# Mutations in a minibinder against Rhodobacterales peptide deformylase

The surface that this binder covers on peptide deformylase from Rhodobacterales consists mainly of a helix, bearing both charged and hydrophobic side chains, and the loops beside it. The binder is a 67-residue minibinder. All structures and binding outcomes described here come from computational prediction, not from measurement.

Target sequence: MIRPILQHPDPLLRRICDRVPEISDEIKALASDMLETMYDAPGRGLAAPQVGELIRLFVIDTTWKEGAATPIVFVNPQIIATAPEQQTNAEACLSISDQSLDIARPSWVDVVWTDLNGTEKHDRFDGFAAACICHENDHLNGKLILDYEVAA

Starting binder sequence: MNIDDLSDEEILAIMKEAIDAAYEFVFEEAKKRPDDDELLELLFMLAAARGQIKYITEGPEKYKFKI

Computed backbone of the complex, before any changes:
Amino acid sequence: MIRPILQHPDPLLRRICDRVPEISDEIKALASDMLETMYDAPGRGLAAPQVGELIRLFVIDTTWKEGAATPIVFVNPQIIATAPEQQTNAEACLSISDQSLDIARPSWVDVVWTDLNGTEKHDRFDGFAAACICHENDHLNGKLILDYEVAA
Amino acid sequence: MNIDDLSDEEILAIMKEAIDAAYEFVFEEAKKRPDDDELLELLFMLAAARGQIKYITEGPEKYKFKI
């Protein structure tokens, strides 16, 4: 089911999201709806607060617009390390119409998370995937790309 | 039917109808079997295929951002 995407300045986009205590059928249904919603929009990432669910869950797929789809669901993600090197990408947000901003992100991130099977995962993401993860993780902390200092 | 005889628009319409039908079927099956991780994974891939058909049909230029 496609879910309405909340638009800035909706105050729910500024909330600190809660940990997911268990991988329930409701969490699996939400992840499925979020992926469907992300692909329909279209986007490469969507965080649960953008659909009004104030929990620490986001989805990404950074390859589907140009090739084979690679959906990943992150439950209770934590960025545990970041590169000292930065990369700058044009970022937009499905919750912010009419804006693309150049945002500096770490060139790679190390992430720990739980998958929908309840398995603890850890991996390093780089390039575009690292930028997407930082973007979606910011939503879990009530942070938007509007909060970043824009390069002149 | 020879697929070479169809226009790009006709091919996309056939694919959309087939993917939508498969998606709805797998969606209802996944509700019945919420612990079937492979079925859930299939649902995700069908959702992506629906998005790809829409993206191609509407044109990438309508989506001006990379992330």
């Amino acid at each position: 089911m496609i879910r309405p995407i909340l638009q800035h300045p909706d105050p729910l986009l500024r909330r600190i999201c809660d940990r997911v205590p268990e991988i329930s059928d409701e969490i699996k249904a939400l992840a499925s709806d979020m992926l469907e919603t992300m692909y329909d929009a279209p986007g490469r990432g969507l965080a649960a607060p953008q659909v009004g669910e104030l929990i620490r869950l986001f989805v990404i797929d950074t390859t589907w617009k140009e090739g084979a789809a690679t959906p990943i669901v992150f439950v209770n993600p934590q960025i545990i390390a970041t590169a000292p090197e930065q990369q700058t990408n044009a970022e937009a947000c499905l919750s912010i119409s009419d804006q693309s901003l150049d945002i500096a992100r770490p060139s790679w991130v190390d992430v720990v998370w739980t998958d929908l099977n309840g398995t603890e995962k850890h991996d390093r993401f780089d390039g575009f995937a690292a930028a997407c993860i930082c973007h979606e993780n910011d939503h879990l902390n009530g942070k938007l790309i509007l909060d970043y200092e824009v390069a002149a | 039917m020879n697929i070479d005889d169809l226009s790009d628009e006709e091919i996309l319409a056939i694919m959309k109808e087939a993917i939508d039908a498969a998606y709805e079927f797998v969606f209802e099956e996944a509700k019945k079997r919420p612990d079937d991780d492979e079925l859930l994974e299939l649902l995700f891939m069908l959702a992506a295929a629906r998005g790809q058909i829409k993206y191609i049909t509407e044109g990438p230029e309508k989506y001006k951002f990379k992330i």

Helix 2 of the binder supplies most of the starting contacts. Its F44 rests against target S32, L35, V73 and L116, flanked by binder L40 at target K28 and binder M45 at target A69 and P71. Each trial mutates the parent, meaning the best design so far.

## Trial 1: F65R

Applied to the starting binder, F65R is predicted to be detrimental to binding. Binder F65 lies in the C-terminal loop and makes no consistent contact with the target. The arginine variant cannot be placed reliably, a loss that the contacts do not explain, and the parent is kept.

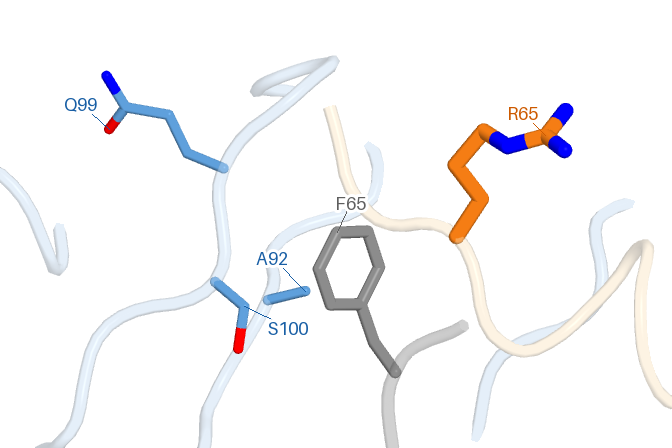
F65R overlaid on the parent's pose, with the old side chain in gray, the new one in orange, and target A92, Q99 and S100 in blue. Throughout, dashed lines are the polar contacts of just the one model drawn; a bond that most other predictions lack is treated as absent in the text.

## Trial 2: K54I

The computed verdict on K54I is reduced binding. Binder K54, in helix 2, lies against target D40, forming a salt bridge with its side chain and a hydrogen bond to its backbone. Isoleucine can make neither polar interaction, which may be why the variant has no well-defined binding mode. K54 stays.

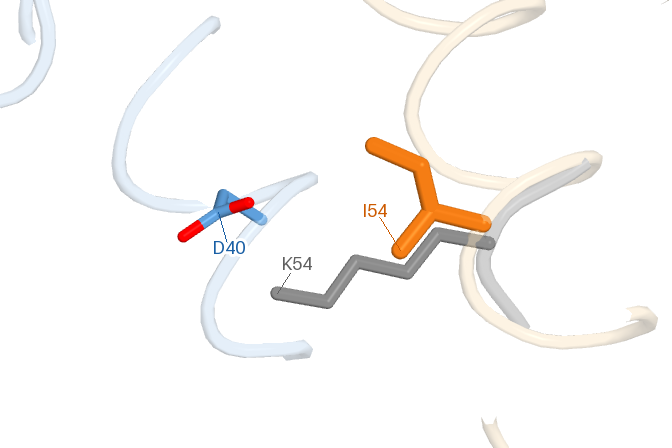
K54I overlaid on the parent's pose, beside target D40.

## Trial 3: A48Y

The effect of A48Y is to lower predicted affinity. The methyl group of binder A48, in helix 2, meets target Y39. A tyrosine ring probably needs more room than this close approach allows, although the variant's placement is too uncertain to confirm it. The mutation is discarded.

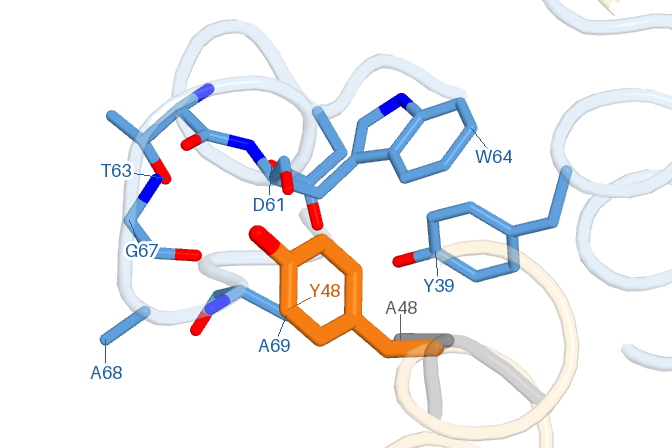
A48Y overlaid on the parent's pose, among target residues including Y39, D61, T63 and W64.

## Trial 4: K54R and Y55W

Given K54R and Y55W, the variant is expected to fall short of the parent in binding. In the parent's helix 2, K54 pairs with target D40 and Y55 nestles against target P42, W64 and K65. Both replacements keep the chemical class but add bulk, and no dependable pose emerges. Either could be responsible, and neither is kept.

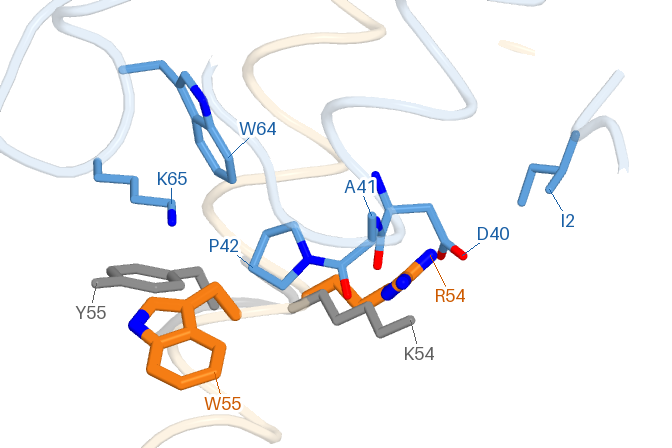
K54R and Y55W overlaid on the parent's pose, near target D40, P42, W64 and K65.

## Trial 5: L43I

Once L43I is made, the modelled interaction remains about as strong as the parent's. Either isomer at this helix 2 position only grazes target S32. Contacts appear elsewhere, between binder F44 and target P71 and between binder I67 and target H135, but bring no clear benefit. The starting design remains the parent.

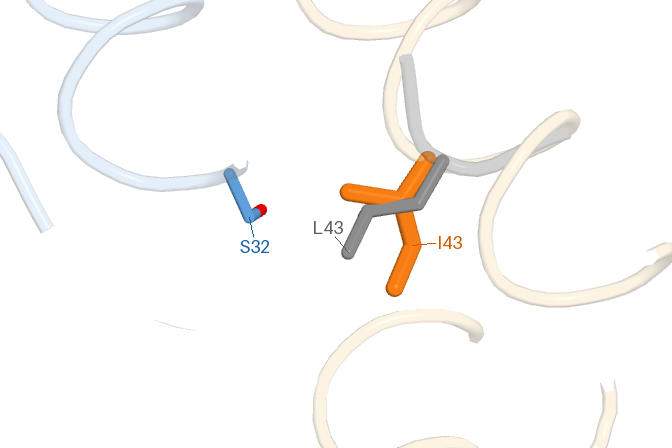
L43I beside target S32.

## Trial 6: Y63H

The Y63H variant is predicted to be a better binder than the parent. Neither tyrosine nor histidine at this position in the binder's C-terminal loop holds a persistent target contact here, so direct contacts do not account for the gain. Y63H is carried forward.

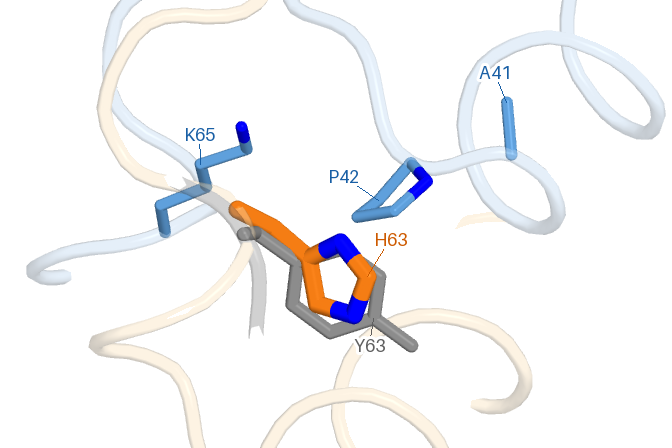
Y63H with target A41, P42 and K65.

## Trial 7: I67L

Applied to the new parent, I67L is predicted to harm binding. In this parent, the binder's terminal I67 sits against target E91, C132 and H135 and forms a main-chain hydrogen bond with target A92. Leucine maintains none of these contacts. Since the two residues are similarly hydrophobic, isoleucine's β-branched shape seems to matter, and I67 is retained.

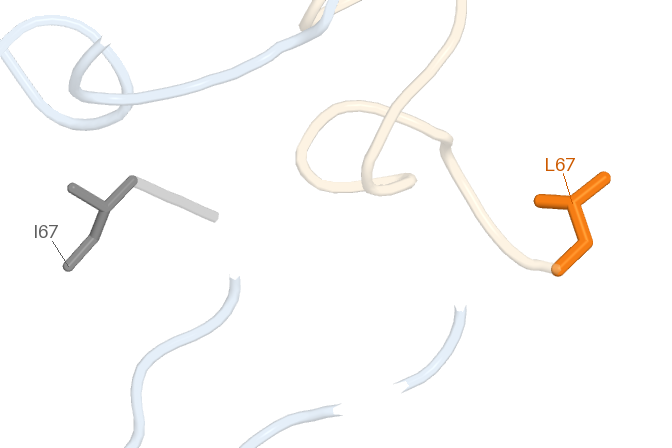
I67L with the parent overlaid on the variant's pose and no target residue near enough to draw.

## Trial 8: Q52I

The computed verdict on Q52I is greatly reduced binding. Binder Q52, in helix 2, leans on target W64 and hydrogen-bonds to the backbone of target W64 and G67. Isoleucine's side chain cannot form these bonds and may fit the loop too poorly to compensate. The variant has no reliable placement and is dropped.

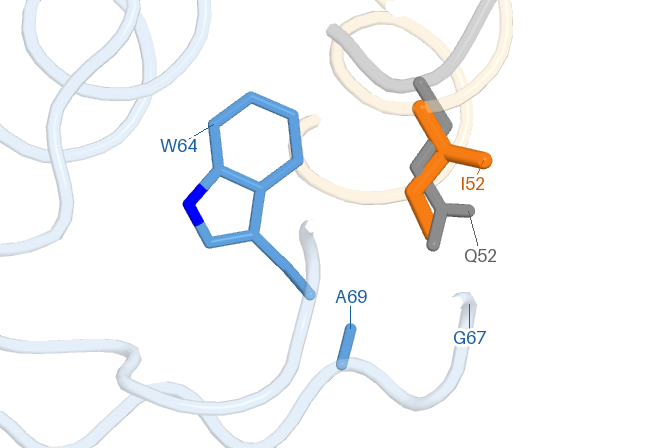
Q52I with target W64, G67 and A69.

## Trial 9: F27E

The effect of F27E is to raise predicted affinity substantially. Binder F27, in helix 1, only brushes target M1, whereas glutamate hydrogen-bonds to the backbone of that residue. The new carboxylate also lies near the acidic target residues D33 and E36, but anchoring to the target's N-terminus apparently outweighs any repulsion. F27E joins Y63H in the parent.

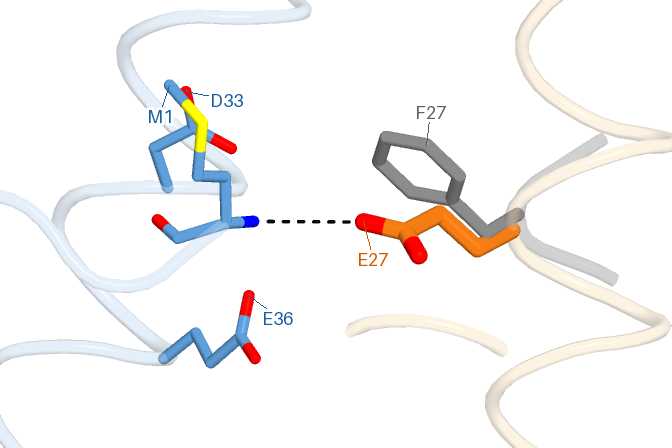
F27E with target M1, D33 and E36.

## Trial 10: A47Y

Given A47Y, the variant is expected to fall far short of the parent in binding. Binder A47, in helix 2, touches target Y39, and tyrosine additionally reaches target S32, L35 and E36. However, binder L40 loses its contact with target K28, and binder F44 loses target V73. The ring plausibly wedges the helix out of its seat, so that more local contact gives a poorer overall fit. A47 stays.

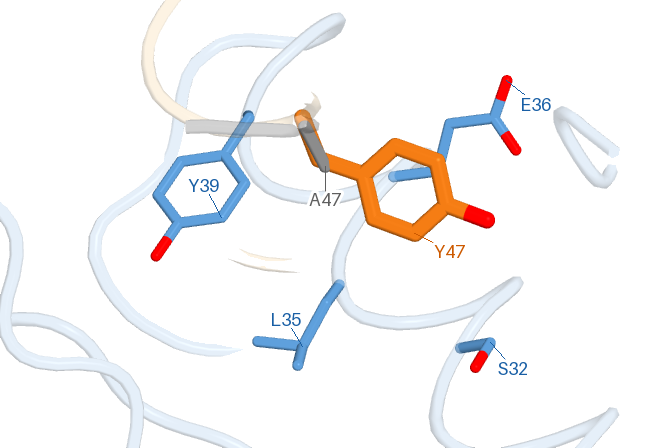
A47Y with target S32, L35, E36 and Y39.

## Trial 11: E27F and Y55L

Once E27F and Y55L are made, the modelled interaction is severely undermined, and the binder's position becomes uncertain. E27F removes the hydrogen bond from helix 1 to target M1, while Y55L removes the helix 2 ring that meets target P42, W64 and K65. Trial 9 suggests that the reversion alone could explain the loss, leaving the effect of Y55L unresolved. Both are discarded.

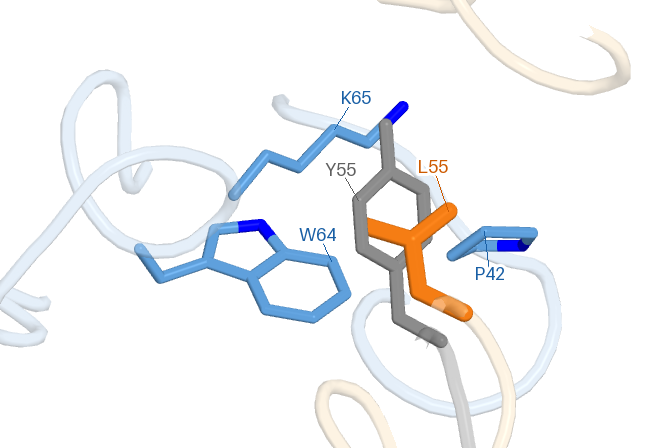
Y55L with target P42, W64 and K65.

## Trial 12: Q52F

The Q52F variant is predicted to be about as good a binder as the parent. Phenylalanine gives up the glutamine's hydrogen bonds but lies along target W64, K65 and G67. Elsewhere, binder K64 gains a backbone hydrogen bond to target R44, and binder F65 meets target A90. Aromatic packing may replace the polar contacts in a way that isoleucine cannot. The parent is unchanged.

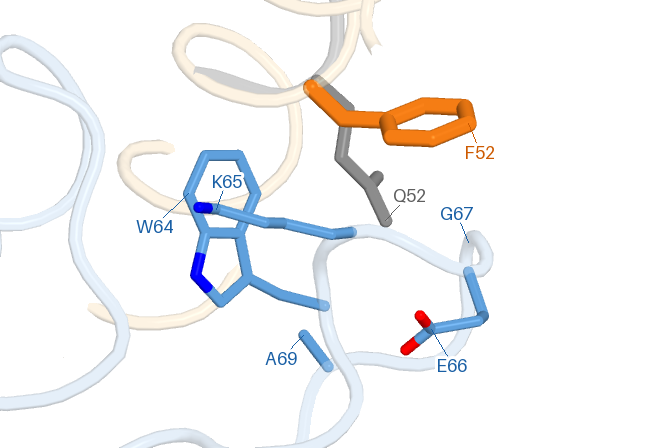
Q52F with target W64, K65, E66, G67 and A69.

## Trial 13: Y23F and R50K

Applied together, Y23F and R50K are predicted to benefit binding. Both binder positions face target E36. In helix 1, F23 keeps the ring contact but lacks the tyrosine's hydrogen bond, and in helix 2, K50 preserves the arginine's salt bridge. The hydrogen bond thus appears dispensable here, but the contacts do not explain the gain, and neither mutation can be credited alone. Both are carried forward.

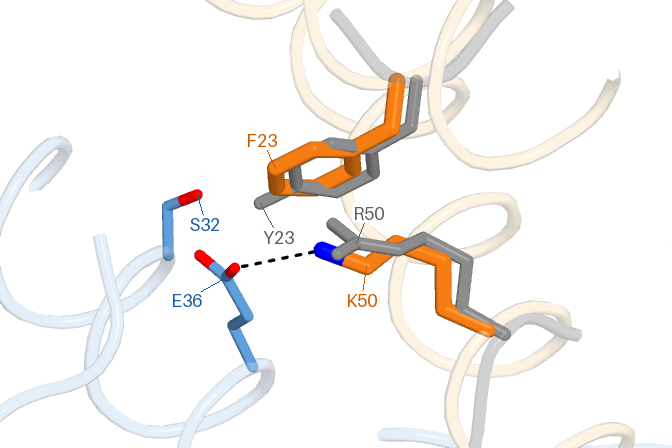
Y23F and R50K with target S32 and E36.

## Trial 14: Q52F

The computed verdict on Q52F, now in the updated parent, is essentially unchanged binding. Hydrogen bonds to the backbone of target W64 and G67 again give way to ring contacts with target W64, K65 and G67. The repeat supports a roughly even exchange, and Q52 is retained.

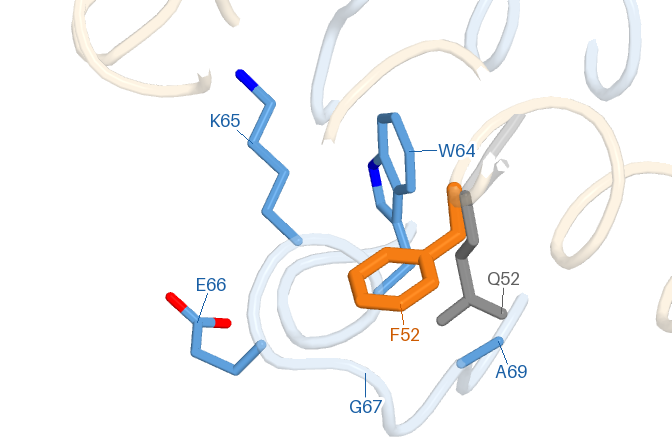
Q52F in the updated parent, with target W64, K65, E66, G67 and A69.

## Trial 15: H63L and F65N

Together, H63L and F65N leave predicted affinity about the same. Binder H63 by now contacts target P42; leucine does likewise and adds a backbone hydrogen bond to target K65. In the same binder loop, position 65 trades a glancing contact with target R44 for one with target A92. The loop seems to tolerate this pair, which is not adopted.

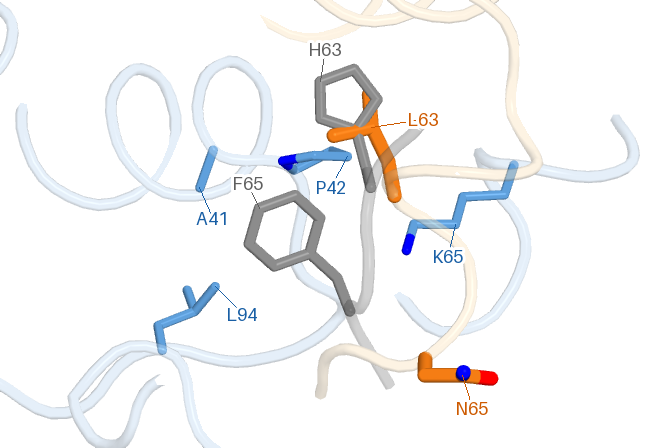
H63L and F65N with target A41, P42, K65 and L94.

## Trial 16: E27W

Given E27W, the variant is expected to bind less well than the parent. Tryptophan rests against target S32 and removes the like-charge proximity to target D33 and E36, but forfeits the hydrogen bond to target M1. As in trial 9, that bond appears to be worth more than aromatic bulk at this helix 1 position. E27 stays.

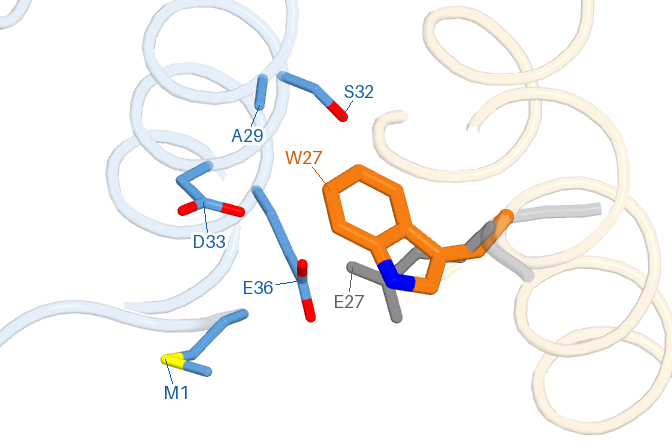
E27W with target M1, A29, S32, D33 and E36.

## The resulting design

The best design is that of trial 13, which carries Y23F, F27E, R50K and Y63H. It is predicted to bind far better than the starting binder, with a confidently modelled interface.

Final binder sequence: MNIDDLSDEEILAIMKEAIDAAFEFVEEEAKKRPDDDELLELLFMLAAAKGQIKYITEGPEKHKFKI

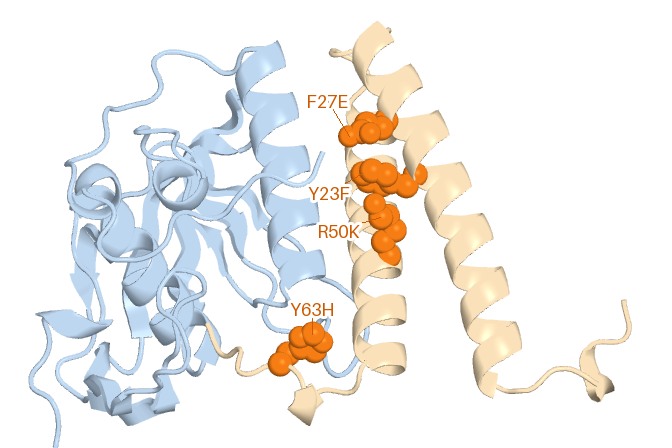
The final complex, with the target in pale blue, the binder in pale orange, and the side chains introduced by Y23F, F27E, R50K and Y63H as orange spheres.

## What the target wants from a binder

The predictions favor a closely seated helix 2. Binder L40, F44 and M45 provide its hydrophobic contacts, although no trial varies them, and small side chains at 47 and 48 leave room for target Y39.

Around this core, they favor glutamate at binder position 27 for the backbone of target M1, lysine at 54 for target D40, and phenylalanine at 23 together with lysine at 50 for target E36. The target loop around W64 accepts glutamine or phenylalanine at binder position 52, alongside binder Y55. In the binder's tail, histidine is preferred to tyrosine at 63, and isoleucine at 67 fits against target E91, F128, A131, C132 and H135.

The predictions argue against tyrosine at binder position 47 or 48, isoleucine at 52 or 54, phenylalanine or tryptophan at 27, arginine at 65, leucine at 67, and the combination of K54R with Y55W.